The starting design is an 85-residue helical minibinder against a recombinase family protein from Nocardia. Its first helix lies across a patch of charged and aromatic target residues, while its second follows a target strand and the proline-rich loop after it.

Target: MRRRPAAIGYLRRDVSGARQQWDEVLIRSLAQRFGYDLAKTVVFGAETDDVLHRLTTVAQRLGVDAVIVPAAAHFEGGIPEQLVQLCDVITVAPEYTYARPLQPPLADGA

Starting binder: ETVRDRLHRLVFELRKKVRELENDPSDLKRMSEVMHAVLNIAKNEEEYERLKKYVEKGIEAESREELREIFEKLEKVVEEIRAAQ

Computed backbone of the complex, before any changes:
């Protein structure tokens, strides 16, 4: 039985630049303040292909309630709606929560 | 921990109550939008306390009808805060 909601962090090292270590601290601090169990922070570089798919796969495999990022700039084209459908996405600066919408139970079969 | 941090944690609990009591797609969508606003809109402690009041009442709701009434009030508080900014 899970006592706390689960989260992962995410950042691109090429977006954080010199701030990467600080951004990792900020993610951990926010997770602690909001009561998340932060499993890890996923770090990708500019050379990483298919970032959204990779991040989504990690989030699904770990069953997280949230992905925490330093800022929307870490996503090409802004916060991905596809990811928000699976879990909350929380930015640190500005502090903002893109909340996963609640869905009804699956409709009856075909 | 601040009132803001506690409000964020309380909304997580409110979601559980909504999932327990509400199953209509359009009401779930509306309630999701209201909770999204609640998480993000307050800029000061007075606004946080106004939102927290109704979030706590929603967590304690015992029927779908009571929950819907509380969400109507919560949405109105959100609108008032937004208008004042």
């Amino acid at each position: 039985m899970r006592r706390r909601p689960a989260a992962i962090g995410y950042l691109r090292r090429d977006v954080s630049g010199a701030r990467q270590q600080w951004d990792e601290v900020l993610i951990r601090s926010l997770a602690q303040r909001f009561g998340y169990d932060l499993a890890k922070t996923v770090v990708f570089g500019a050379e990483t292909d298919d970032v959204l798919h990779r991040l989504t796969t990690v989030a699904q495999r770990l069953g997280v309630d949230a992905v925490i990022v330093p800022a929307a700039a870490h996503f090409e084209g802004g916060i991905p709606e596809q990811l928000v459908q699976l879990c909350d996405v929380i930015t640190v600066a500005p502090e903002y929560t893109y909340a996963r919408p609640l869905q009804p139970p699956l409709a009856d079969g075909a | 921990e601040t009132v803001r941090d506690r409000l964020h944690r309380l909304v997580f609990e409110l979601r559980k109550k909504v999932r327990e009591l509400e199953n209509d797609p359009s009401d779930l969508k509306r309630m999701s939008e209201v909770m999204h606003a609640v998480l993000n809109i307050a800029k000061n402690e007075e606004e946080y306390e106004r939102l927290k009041k109704y979030v706590e009442k929603g967590i304690e709701a015992e029927s779908r009808e009571e929950l819907r009434e509380i969400f109507e009030k919560l949405e109105k508080v959100v609108e008032e805060i937004r208008a004042a900014q």

On helix 1, binder R4, D5 and R15 form salt bridges with target E95, R33 and D88, respectively. On helix 2, binder H36 and N40 hydrogen-bond to the backbone of target T97, and binder S32 to that of target L102. All structures and binding effects here come from computation rather than experiment. Each mutant is built on and compared with the best design so far, the incumbent.

R4→Y, on helix 1, is predicted to be severely damaging. Arginine pairs with target E95, whereas tyrosine finds no lasting partner, so the loss of the charge pair is a likely cause.

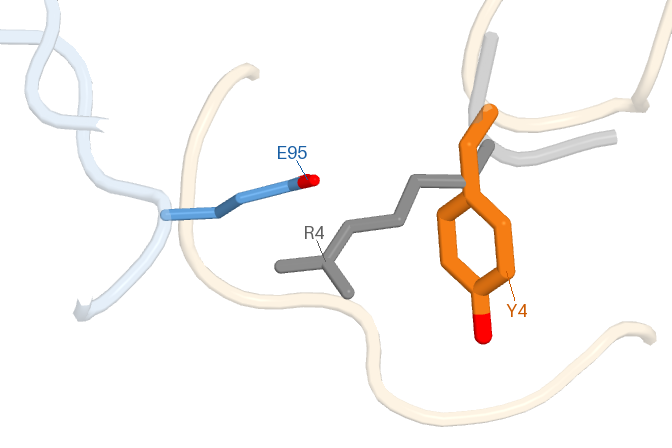
R4→Y beside target E95, with the old side chain in gray, the new one in orange and the target in blue. Dashes in these pictures mark polar contacts in a single prediction; the text follows the consensus of the predictions, so the two can differ.

H36→N, on helix 2, is expected to hurt. Histidine lies against target Y96, Y98 and A99 and bonds to the T97 backbone. Asparagine keeps only A99, and binder S32 loses touch with target P101. The small amide apparently cannot replace the ring along this aromatic strand.

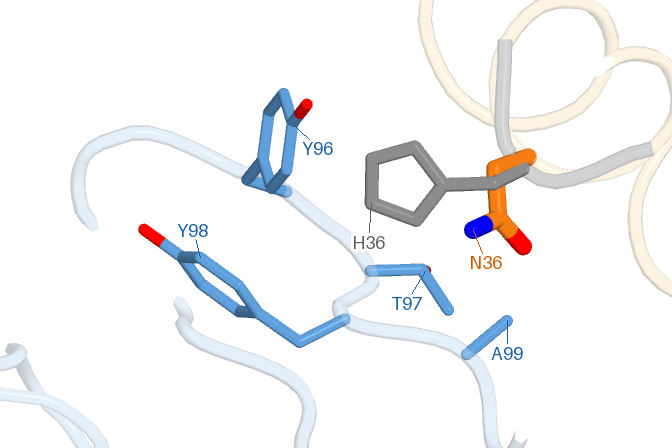
H36→N with target Y96, T97, Y98 and A99.

With P25→L, the design is expected to be a weaker binder. Both residues meet target P104, but binder N40, farther along helix 2, no longer rests against target T97. Proline may help position the beginning of this helix.

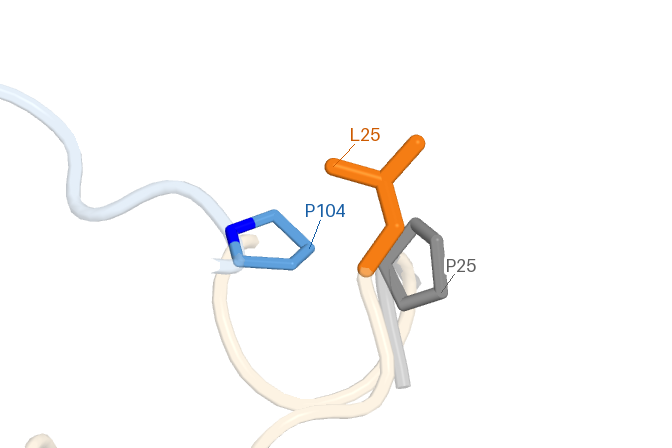
P25→L beside target P104.

F12→W, on helix 1, is predicted to be beneficial, and this mutant becomes the incumbent. Both rings sit against target P5 and D65. The larger indole may fill the site better, though the unchanged partners leave that uncertain.

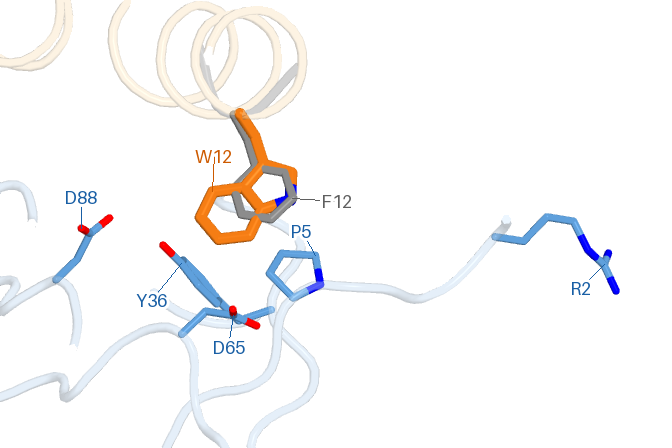
F12→W among target R2, P5, Y36, D65 and D88.

R15→K is predicted to be neutral, so arginine stays. Lysine preserves the salt bridge from helix 1 to target D88, suggesting that either positive group will serve.

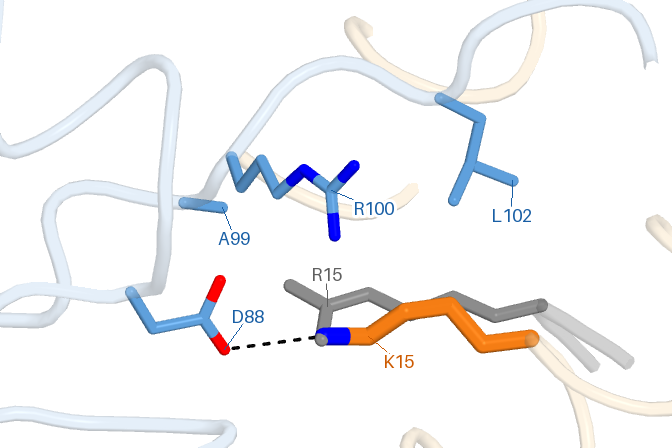
R15→K with target D88, A99, R100 and L102.

K16→E is expected to make little difference and is not kept. Neither side chain engages the target consistently from this helix 1 position, which may be why the charge can be reversed.

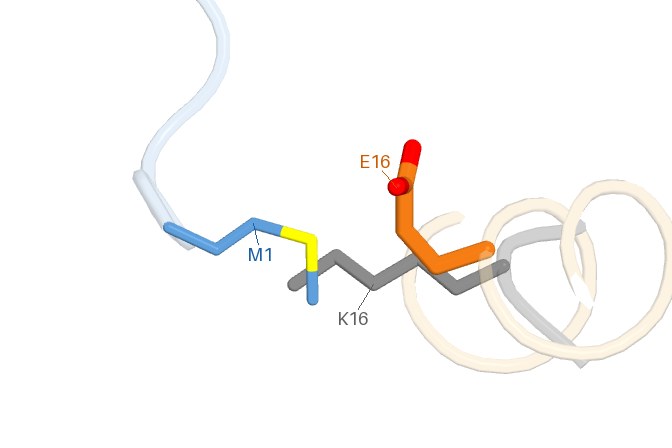
K16→E with target M1.

S32→E is expected to hurt badly. Serine hydrogen-bonds from helix 2 to the backbone of target L102, but with glutamate the binder cannot be placed reliably on the target. A longer, charged side chain plausibly does not fit so near the loop.

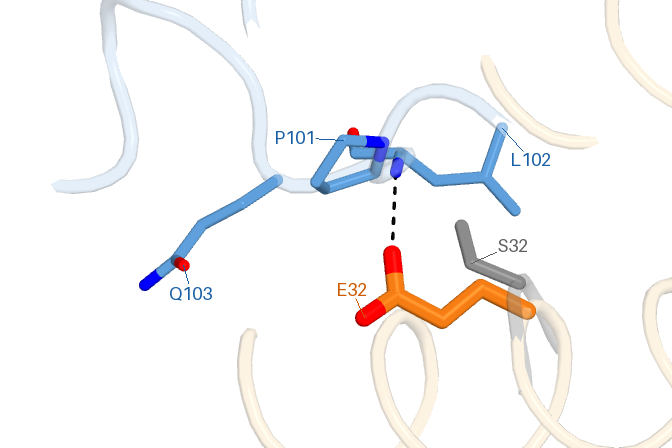
S32→E with target P101, L102 and Q103.

R4→K/K16→E is predicted to be advantageous, and both mutations join W12 in the incumbent. Binder R4, in the W12 background, only grazes target F34 and E95. Lysine makes a salt bridge to E95, despite lying near the positive target R33, while binder E16 still has no regular partner. Elsewhere, binder H8 gains a hydrogen bond to target T97, binder R15 reaches target L102, and binder D5 is no longer near the like charge of target E95. The neutral result for K16→E alone points toward the lysine, but the two mutations may work together.

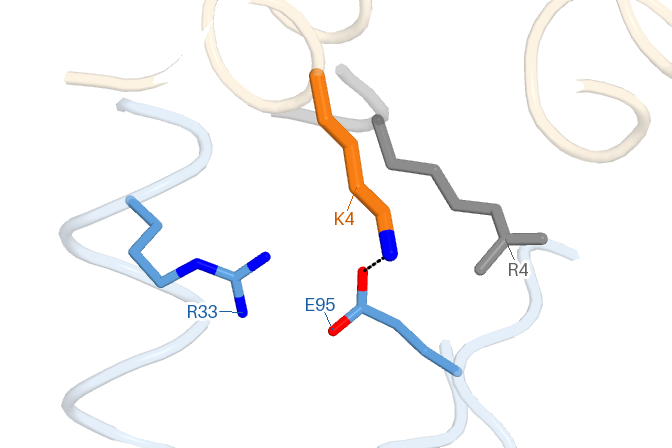
R4→K with target R33 and E95.

N23→S, in the loop between the binding helices, is predicted to be tolerated without benefit and is not adopted. It trades a faint contact with target P104 for contact with target P105.

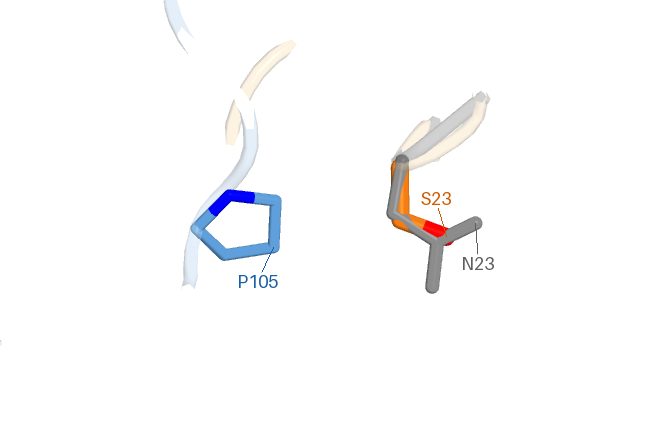
N23→S beside target P105.

M35→I, on helix 2, is expected to help and is carried into the incumbent. The contacts do not explain why. Both side chains merely brush target L102, while binder H8 loses its contacts with target Y36 and T97, and binder P25 loses target P104.

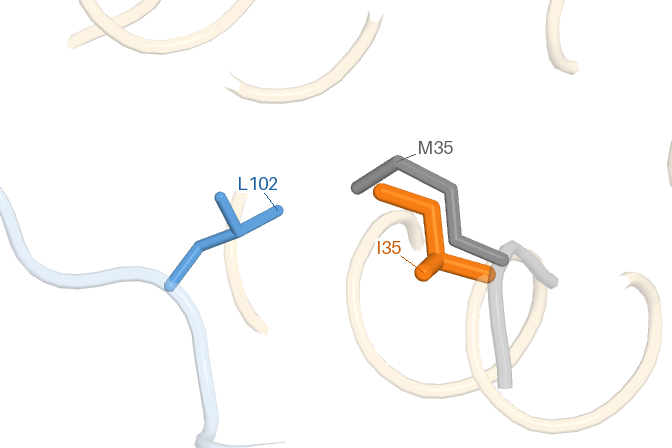
M35→I beside target L102.

For K4→R/E75→R, the predicted effect is neutral, and the incumbent stands. Arginine at binder position 4 keeps the bridge to target E95, and position 75, on helix 4, stays out of the interface with either charge. Lysine therefore seems to have no universal advantage over arginine at position 4.

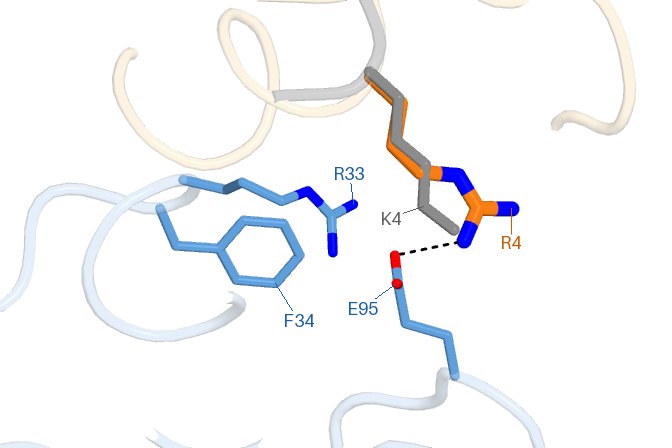
K4→R with target R33, F34 and E95.

N23→S, now in the I35 background, is again expected to neither help nor hurt, and is left out. Both residues only skim target P104 and P105, as suits a position at the rim of the interface.

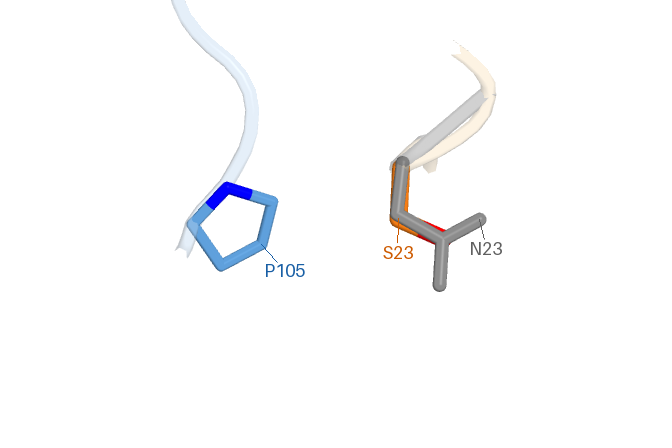
N23→S with target P105.

R9→L, on helix 1, is predicted to be deleterious. Arginine hydrogen-bonds to the backbone of target Q32 and R33 and lies along F34 and G35. Leucine's side chain cannot make such bonds and touches target P5 instead. Binder W12 also loses the hydrogen bond and packing it has with target Y36 in the incumbent. Gains elsewhere, including a bond from binder H8 to target T97, apparently do not compensate.

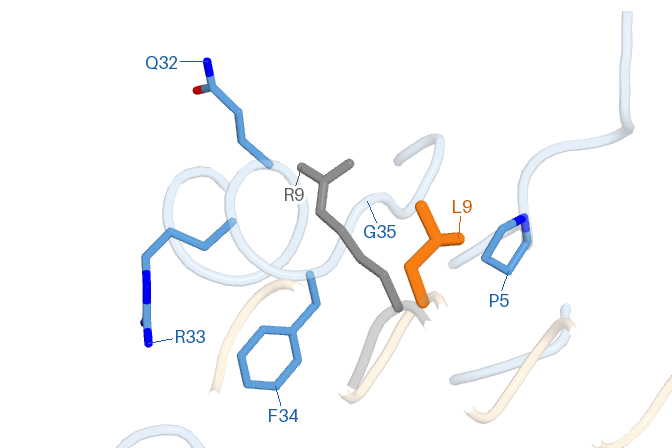
R9→L among target P5, Q32, R33, F34 and G35.

The K4→W mutant is expected to be a much weaker binder. Tryptophan nestles among target L30, F34, I90, E95 and Y96, but gives up the salt bridge. Binder R9 also loses its bond to target Q32, and binder W12 parts from target Y36. Together with the tyrosine result, this suggests that aromatic bulk cannot replace a positive charge here, even when it touches more of the target.

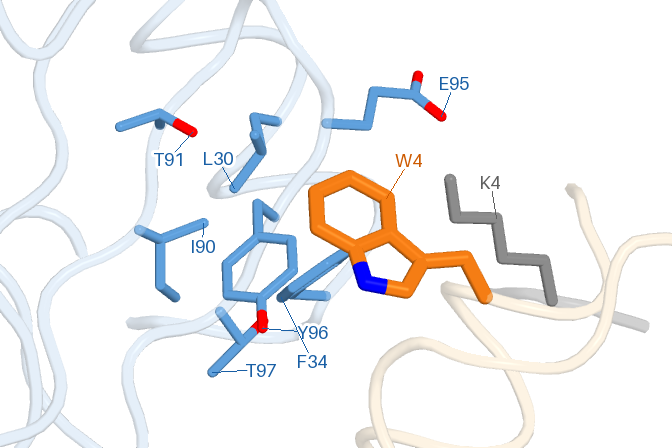
K4→W among target L30, F34, I90, E95 and Y96.

R15→A/S32→D is predicted to be highly damaging. The original residues supply the bridge to target D88 and the bond to the target L102 backbone, and without them no dependable bound arrangement emerges. The blame cannot be divided, although the result echoes the earlier acidic mutation at binder position 32.

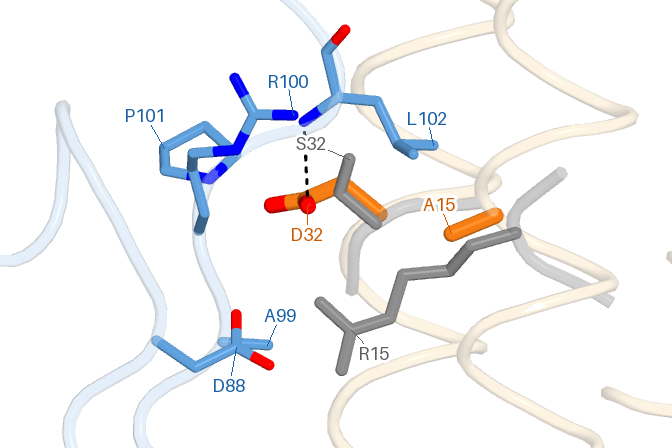
R15→A/S32→D with target D88, A99, R100, P101 and L102.

E16→P is predicted to be tolerated, with no gain, so glutamate stays. In the incumbent, binder E16 now has a salt bridge to target R2, which proline replaces with simple packing. Binder K4 also swaps its bridge to target E95 for a bond to that residue's backbone. Proline usually strains a helix, and the contacts do not show why it costs so little here.

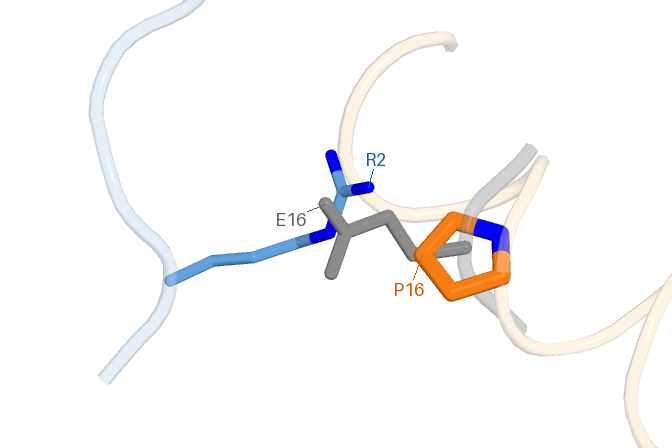
E16→P beside target R2.

N40→L, on helix 2, is expected to hurt greatly. Leucine still lies against target Y96 but loses asparagine's hydrogen bond to the target T97 backbone. Since the two side chains are similar in size, the polar amide is probably what matters.

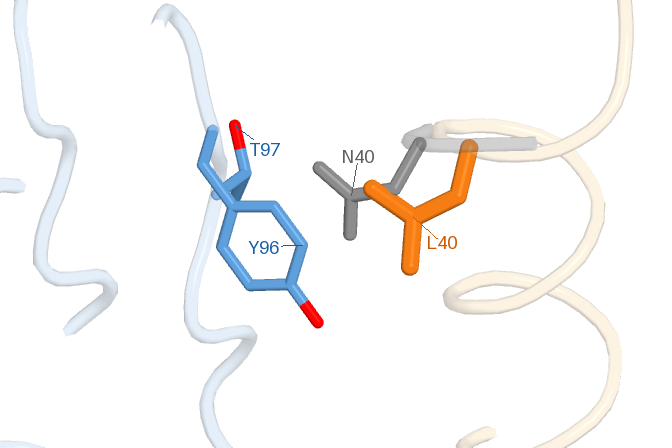
N40→L with target Y96 and T97.

The best design overall carries R4→K/F12→W/K16→E/M35→I. It is expected to be a much stronger binder than the start, and its interface is modelled with confidence.

Final binder: ETVKDRLHRLVWELREKVRELENDPSDLKRMSEVIHAVLNIAKNEEEYERLKKYVEKGIEAESREELREIFEKLEKVVEEIRAAQ

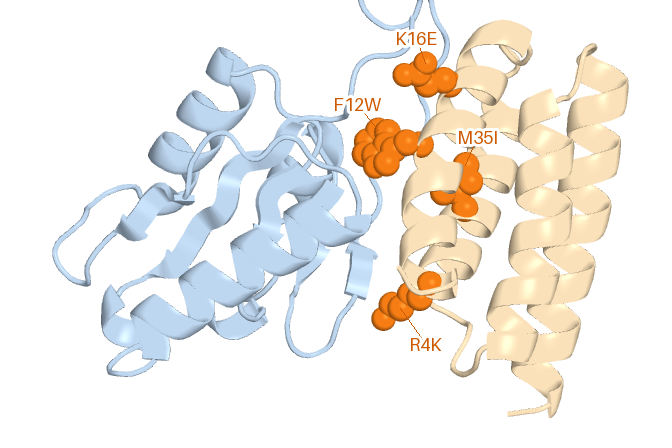
The final complex, with the target in pale blue, the binder in pale orange and the side chains changed from the start as orange spheres.

On binder helix 1, the predictions favor lysine or arginine at positions 4 and 15, facing target E95 and D88. They also favor arginine at 9 to bond with the backbone of target Q32 and R33, and tryptophan at 12 against target P5, Y36 and D65. On helix 2, they favor side chains that hydrogen-bond to the target backbone: a small serine at 32 for target L102, and histidine at 36 and asparagine at 40 for target T97. Proline at binder position 25 and isoleucine at 35 are preferred for less clear reasons, while 16 and 23 accept the changes tried.

The predictions argue against aromatics at binder position 4, acids at 32, asparagine at 36, and leucine at 9, 25 or 40. Where a binder side chain already bonds to this target's backbone, preserving that bond looks more useful than adding hydrophobic surface.